Q: What surface does the binder cover?

A: Loops and neighbouring helices on the DNA-binding domain-containing protein annotated to RNA polymerase sigma factor 54 in Lactobacillus johnsonii. The binder, a nanobody, reaches them mainly through CDR3. All structures and binding effects here are computed, not measured.

Q: These are the starting sequences, each numbered sequentially.

Target: MFPRKSISNLTQNQLERMLKDFIKLEDPQKPLSDEKLVNKFKEKEISISRRIISKYRKKLGIKNSYQRNQK

Binder: EVQLQASGGGLVQAGGSLRLSCAASGSISNIIYMAWYRQSPGKERELVAKSTGRGTEYADSVKGRFTISNDAAKNTVDLQMNSLKPEDTAVYYCNAAVRQVFEDFDVTIQVWGQGTQVTVSS

Modelled complex:
């Protein structure tokens, strides 16, 4: 359970870094779908739409989960 | 940033009543809604009541017994808990959903107050 310190002054760069970090730490044999990435942000108390996740993933040049899958 | 201060918990006999209060401070204009959650030992945190601009929502287990109300002038949300049962025993948490706006989208950030213990003895 968290009473957690509230997030203030969250920046776009911090969101992009979080997205990169989630993907960096994923299981290469089970890459995180955009929906699972939404859930990762939700675990950090941030609700962000799948559409925005997909948009920013593409902006950062990161392939979708199907394309990232390791055999 | 938004900060939440909860109060009003305690020990009460079954059938009794308690009123919890939660005051919001800081960047309160960004609050979309406020809610009360509770967590019993060994269970997941569950929604008890939520107050939005569209109305109120209650968990089935408290409907008819609990009433959430807000006072926009004081930026508070209260939970009136009547006909309390031992199964209502839990730590109660005030919650606010806060919108943060970016250049071309926004996100919602969940903010939590400290828990307040409610204990209902049989």
């Amino acid at each position: 359970m968290f009473p957690r310190k509230s997030i203030s002054n969250l920046t776009q760069n911090q969101l992009e870094r979080m997205l990169k970090d989630f993907i960096k730490l994923e299981d290469p044999q089970k890459p995180l779908s955009d929906e699972k990435l939404v859930n990762k942000f939700k675990e950090k108390e941030i609700s962000i739409s799948r559409r925005i996740i997909s948009k920013y993933r593409k902006k950062l040049g990161i392939k979708n989960s199907y394309q990232r899958n390791q055999k | 940033e938004v900060q939440l201060q909860a109060s009003g918990g305690g020990l009460v006999q079954a059938g009794g009543s308690l009123r919890l209060s939660c005051a919001a401070s800081g960047s309160i204009s960004n609050i979309i809604y406020m809610a009360w959650y509770r967590q019993s030992p060994g269970k997941e945190r569950e929604l008890v009541a939520k107050s939005t601009g569209r109305g109120t929502e209650y968990a089935d287990s408290v409907k008819g017994r609990f009433t959430i109300s807000n006072d926009a002038a004081k930026n508070t949300v209260d939970l009136q808990m009547n006909s309390l049962k031992p199964e209502d025993t839990a730590v109660y948490y005030c919650n606010a959903a806060v919108r943060q706006v970016f250049e071309d989208f926004d996100v919602t950030i969940q903010v939590w107050g400290q828990g307040t213990q409610v204990t209902v003895s049989s």

Categorise F102S/T108M/I109H. The binder's F102 rests against the target's L10, T11 and Q12, T108 pairs backbones with S47, and I109 touches I7 and L10.

A: Affinity-reducing, by prediction. No reliable pose emerges. Losing two hydrophobic side chains may be the cause, but no mutation is isolated.

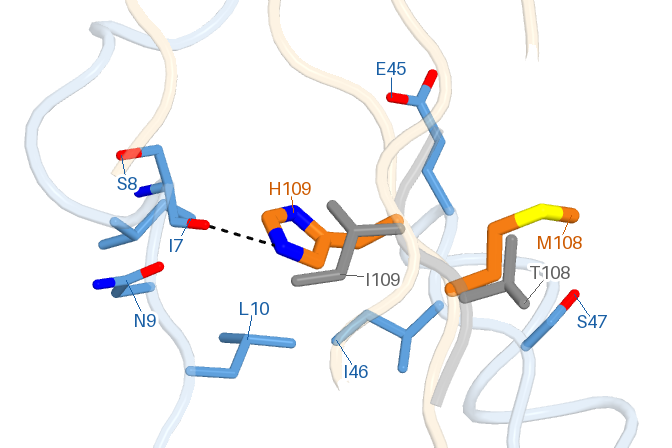
I109H and T108M near target I7, L10 and S47, with old side chains gray, new ones orange and target residues blue. Only one of the repeated predictions is pictured each time, with dashes for its possible hydrogen bonds; the description keeps to bonds found in a majority of the models.

Q: Does F105Y/T108A/Q110M improve binding? F105 contacts the target's L15, I52 and Y56, while T108 and Q110 pair backbones with S47 and E45.

A: No, predicted binding declines. The placement is uncertain, so contacts cannot explain why.

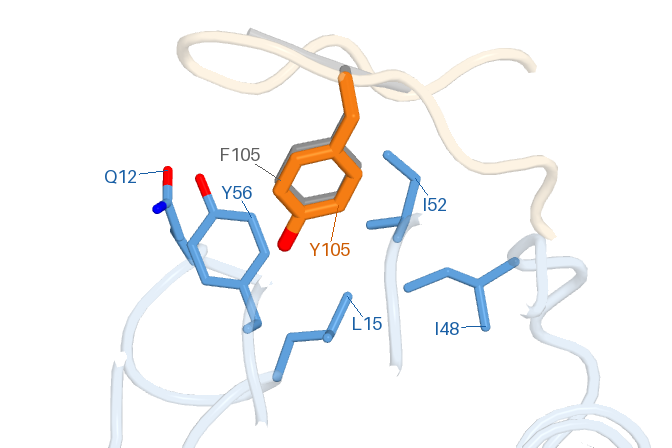
F105Y with target L15, I52 and Y56.

Q: Would Q100G/D104W/F105W hold more firmly? Q100 hydrogen-bonds to the target's L10 backbone, D104 forms a salt bridge with K55, and F105 lies against L15, I52 and Y56.

A: Less firmly, the prediction says, with no dependable pose. Two adjacent tryptophans may be hard to accommodate.

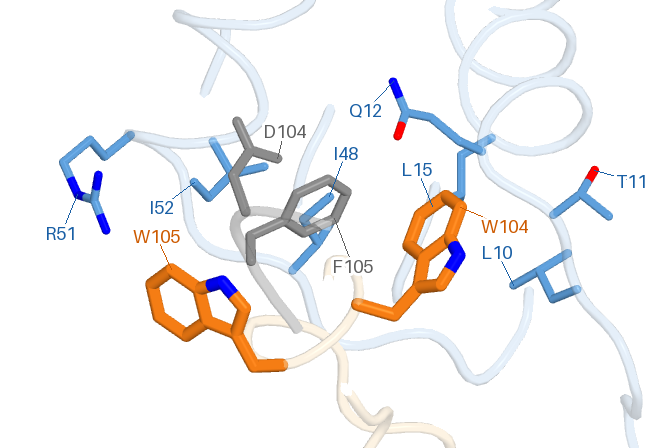
D104W and F105W, laid onto the earlier pose, near target L15, R51 and I52.

Q: Is F105K/V107R/I109D favourable? The old residues touch the target's L15, I52 and Y56; I46 and I48; and I7 and L10, respectively.

A: It is computed to be unfavourable. The binder finds no convincing position, plausibly because burying charges against greasy surface is costly.

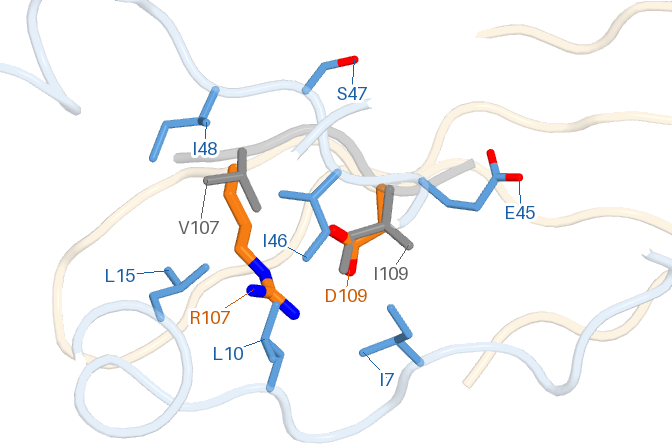
I109D and V107R, laid onto the earlier pose, near target I7, L10, I46 and I48.

Q: S27H/F102L/F105G: gain, loss or wash? S27, in CDR1, has no steady contact; F102 covers target L10 to Q12, and F105 meets L15, I52 and Y56.

A: A predicted gain, making this the working design. H27 stays uninvolved, L102 touches T11 and Q12, and G105 only grazes I52. The binder's E103 and D104 gain hydrogen bonds to Q12, while W112 loses one to E45. Glycine may let the loop settle differently, though the mutations cannot be credited separately.

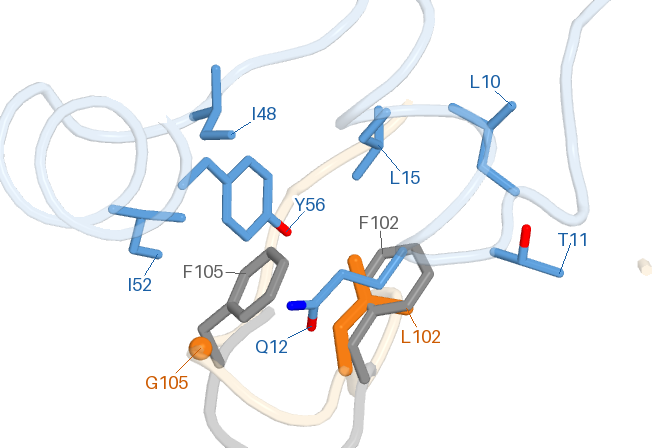
F102L and F105G with target T11, Q12, L15 and I52.

Q: How is binding affected by D106S? D106 just brushes the target's I52.

A: Negatively, in the prediction, and the pose becomes uncertain. So faint a contact hardly explains that; aspartate might support the loop's shape or suit this positively charged target.

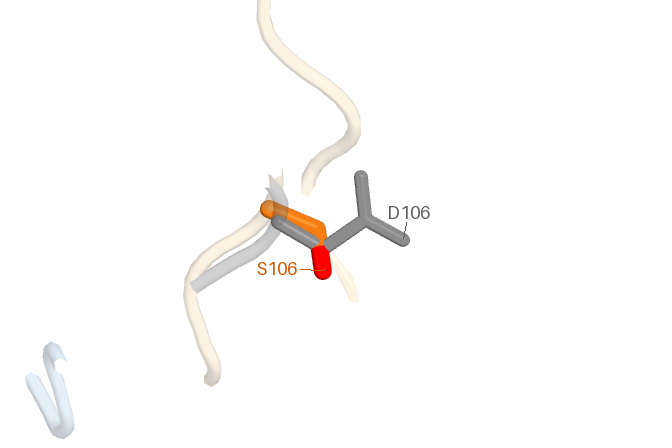
D106S, with no target residue close enough to draw.

Q: How would you class E103S/Q110T? E103's backbone bonds to the target's Q12; Q110 leans on E45 and pairs with its backbone.

A: As affinity-enhancing in the model, so both are carried forward. S103 keeps the backbone bond and adds a side-chain bond to Q12, which its short hydroxyl may suit. T110 preserves the E45 contacts. Nearby, L102 reaches L15, I109 reaches N9, and D104's backbone bond moves from Q12 to Y56.

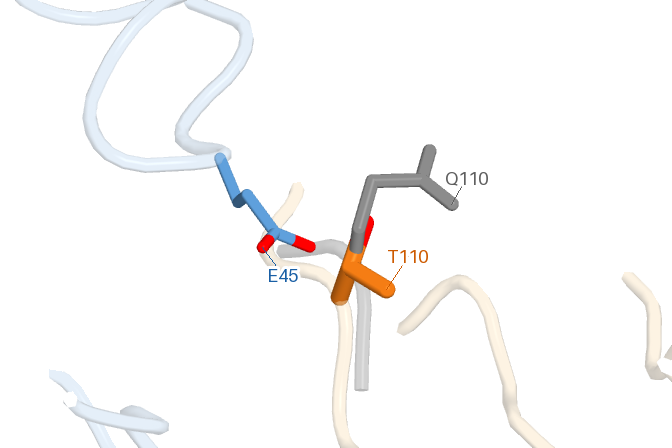
Q110T beside target E45.

Q: Does D104L improve on the working design? D104 now hydrogen-bonds to the target's Q12, touches and bonds to Y56, forms a salt bridge with K59 and sits near the like-charged E16.

A: Yes, predicted binding improves greatly, and the mutation is kept. L104 nestles against K55, Y56 and K59 and retains the backbone bond to Y56, although V107 leaves I46. The aromatic ring and the lysines' hydrocarbon stems probably favor a nonpolar partner, and any repulsion from E16 disappears.

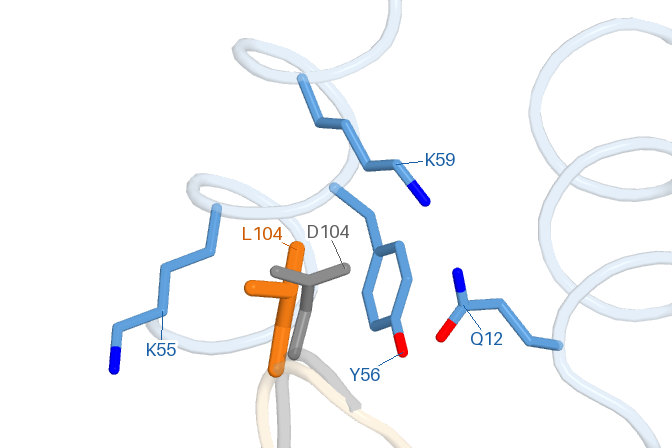
D104L with target Q12, K55, Y56 and K59.

Q: Would M34R give a firmer hold? M34, in CDR1, has no lasting target contact.

A: No, a looser one is expected. R34 makes no steady contact either, while the binder's E1, V2 and Q100 rearrange around the target's S8 and N9. The contacts give no clear reason, so the effect may be indirect.

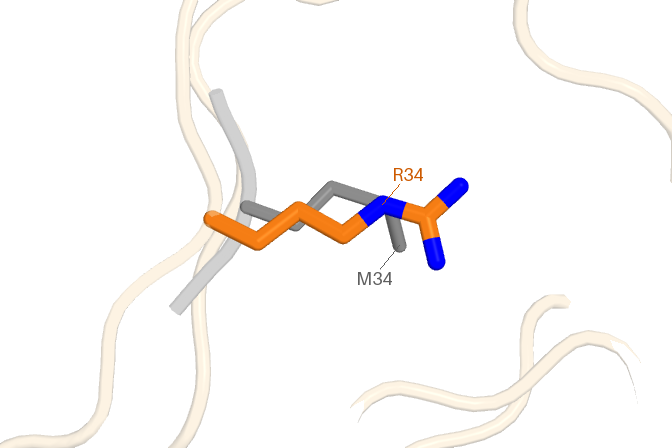
M34R, with no target residue close enough to draw.

Q: Is L102I/S103Y favourable or unfavourable? L102 touches the target's T11 and L15; S103 bonds to Q12 and, through its backbone, also to Y56.

A: Unfavourable, as modelled. I102 trades T11 for Y56. Y103 rests on Q12 and K59 and keeps the Y56 bond, but loses those to Q12. That loss may matter, as may V2's lost backbone pairing with S8.

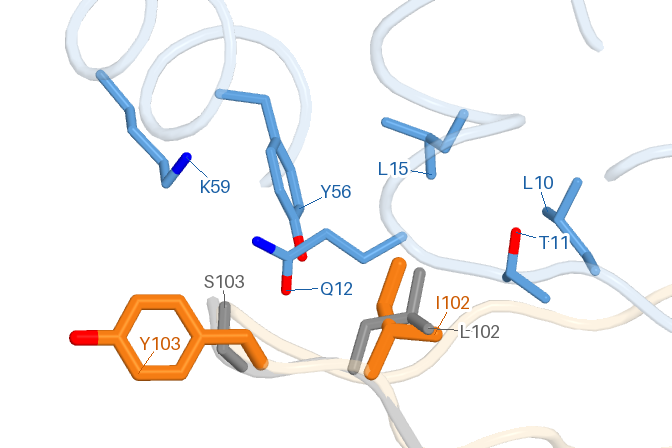
L102I and S103Y with target T11, Q12, L15, Y56 and K59.

Q: Quick check on Q100N/L102F/L104D: gain, loss or wash? Q100 touches the target's N9 and bonds to L10, L102 meets T11 and L15, and L104 covers K55, Y56 and K59.

A: A large predicted loss, with a shifted pose. N100 keeps the L10 bond, F102 moves to N9 and Q12, and D104 makes only backbone bonds to Q12 and Y56. Reversing D104L is the likeliest cause, given that mutation's effect alone.

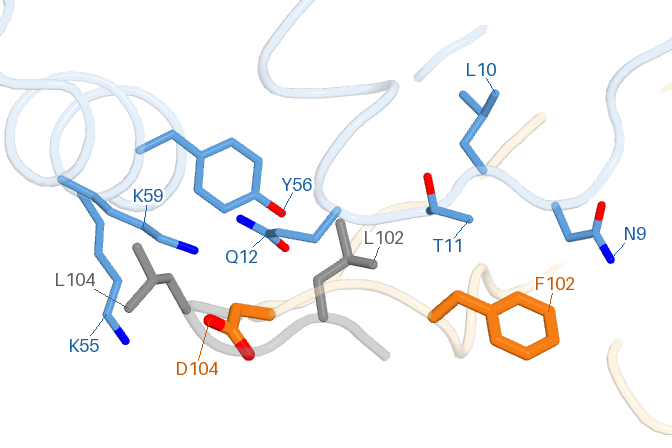
L104D and L102F with target N9, Q12, K55, Y56 and K59.

Q: How does Q100L affect binding? Q100 lies against the target's N9 and bonds to the L10 backbone.

A: It doesn't really, by prediction, so the working design stands. L100 rests on L10 without the hydrogen bond, and L102 slips off T11 and L15. Nonpolar contact may offset these losses.

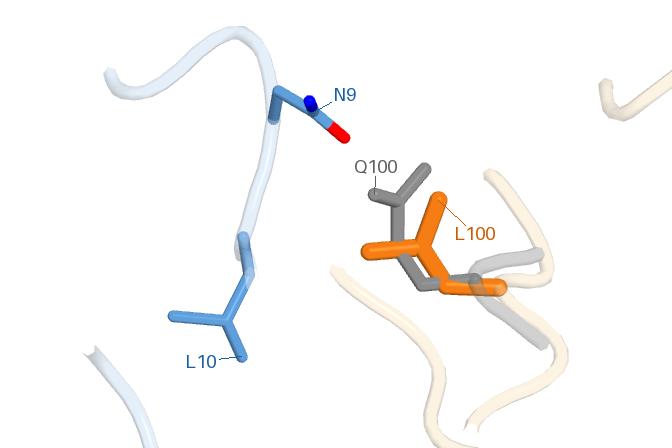
Q100L with target N9 and L10.

Q: Categorise L104F. L104 sits against the target's K55, Y56 and K59, with a backbone bond to Y56.

A: Affinity-neutral in the model, so leucine stays. F104 covers the same residues, though the backbone bond and L102's contact with L15 go. The patch seems to accept either hydrophobic shape.

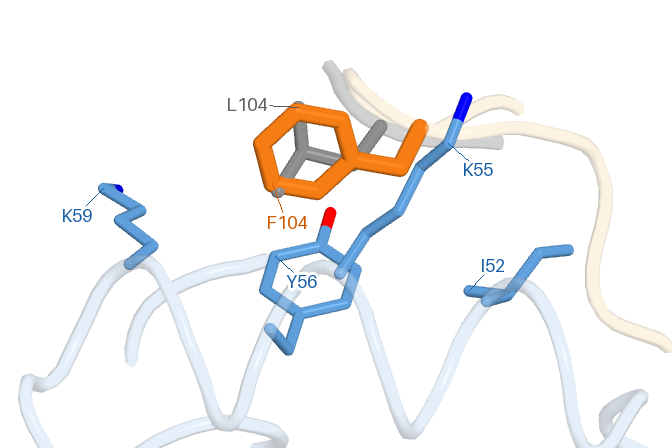
L104F with target K55, Y56 and K59.

Q: Is binding improved by Q100H, replacing the glutamine that contacts the target's N9 and L10?

A: No, computed binding declines. H100 keeps the N9 contact and L10 bond and also leans on L10, while L102 loses T11. These contacts do not explain the decline, since leucine gives up more without penalty.

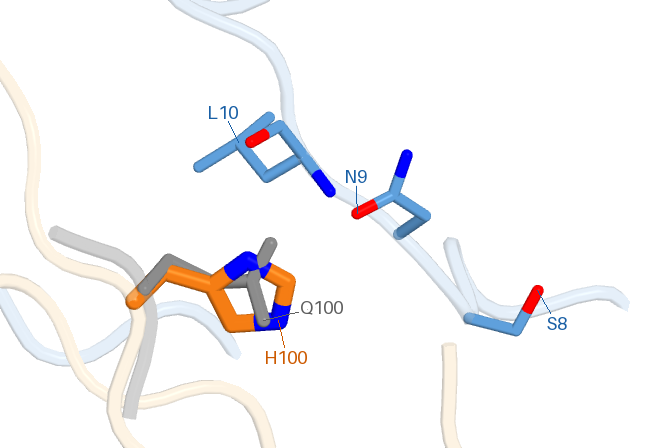
Q100H with target S8, N9 and L10.

Q: Would L104Y/V111M grip more firmly? L104 covers the target's K55, Y56 and K59, and V111 touches S8.

A: Less firmly, according to the prediction. Y104 covers the same patch without the backbone bond, and M111 has no steady contact. The binder's E1, V2 and Q100 also lose contacts along S8 to L10. Since phenylalanine is tolerated at 104, the added hydroxyl or the methionine may be responsible.

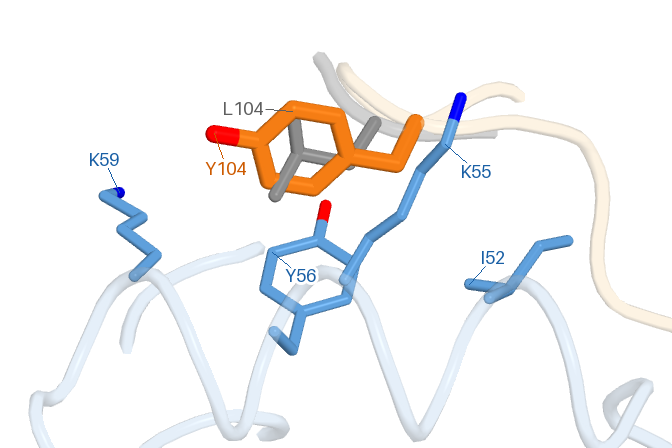
L104Y with target K55, Y56 and K59.

Q: Is I109V favourable? I109 fits among the target's I7, N9, L10 and I46.

A: It is predicted to be unfavourable. V109 keeps I7 and L10 but loses N9 and I46, and V2's backbone pairing with S8 goes. One carbon shorter, valine probably underfills the site.

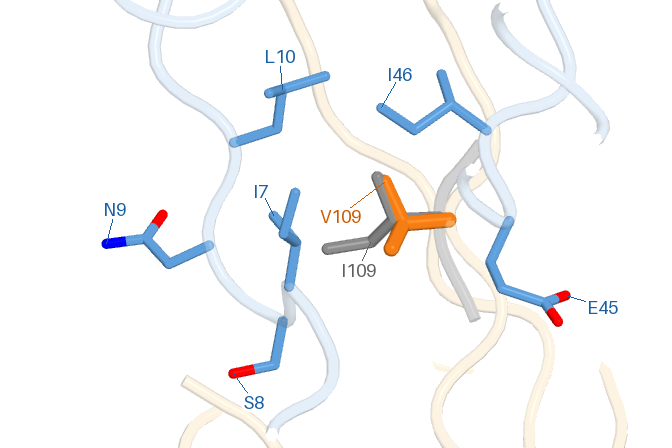
I109V with target I7, N9, L10 and I46.

Q: Which design is best overall?

A: The one carrying S27H/F102L/E103S/D104L/F105G/Q110T, predicted to bind far better than the start and with a confidently modelled interface.

Final sequence: EVQLQASGGGLVQAGGSLRLSCAASGHISNIIYMAWYRQSPGKERELVAKSTGRGTEYADSVKGRFTISNDAAKNTVDLQMNSLKPEDTAVYYCNAAVRQVLSLGDVTITVWGQGTQVTVSS

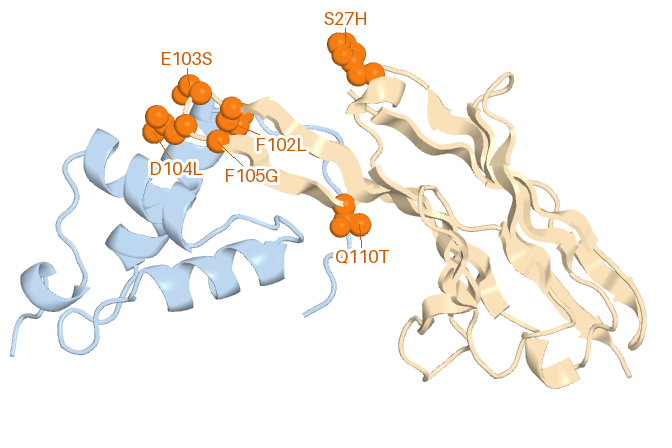
The whole final complex, target pale blue and binder pale orange, with side chains that differ from the start as orange spheres.

Q: What does this target want from a binder?

A: The predictions favor leucine or phenylalanine at binder position 104, against the target's K55, Y56 and K59, and isoleucine at 109, among I7, N9, L10 and I46. V107 adds nonpolar contact with I48. Positions 108 and 110 pair backbones with S47 and E45, while framework residues E1, V2 and W112 meet the target's N-terminal loop.

The best-scoring loop also has leucine at 102, a small hydrogen-bonding serine at 103 and glycine at 105, though each arrives alongside other mutations. Position 100 accepts glutamine or leucine.

The predictions argue against aspartate at 104 despite the nearby lysines, histidine at 100, shortening I109 and, less certainly, charges on the hydrophobic surface. They also disfavor D106S and M34R, so a residue with little or no target contact is not necessarily free to change.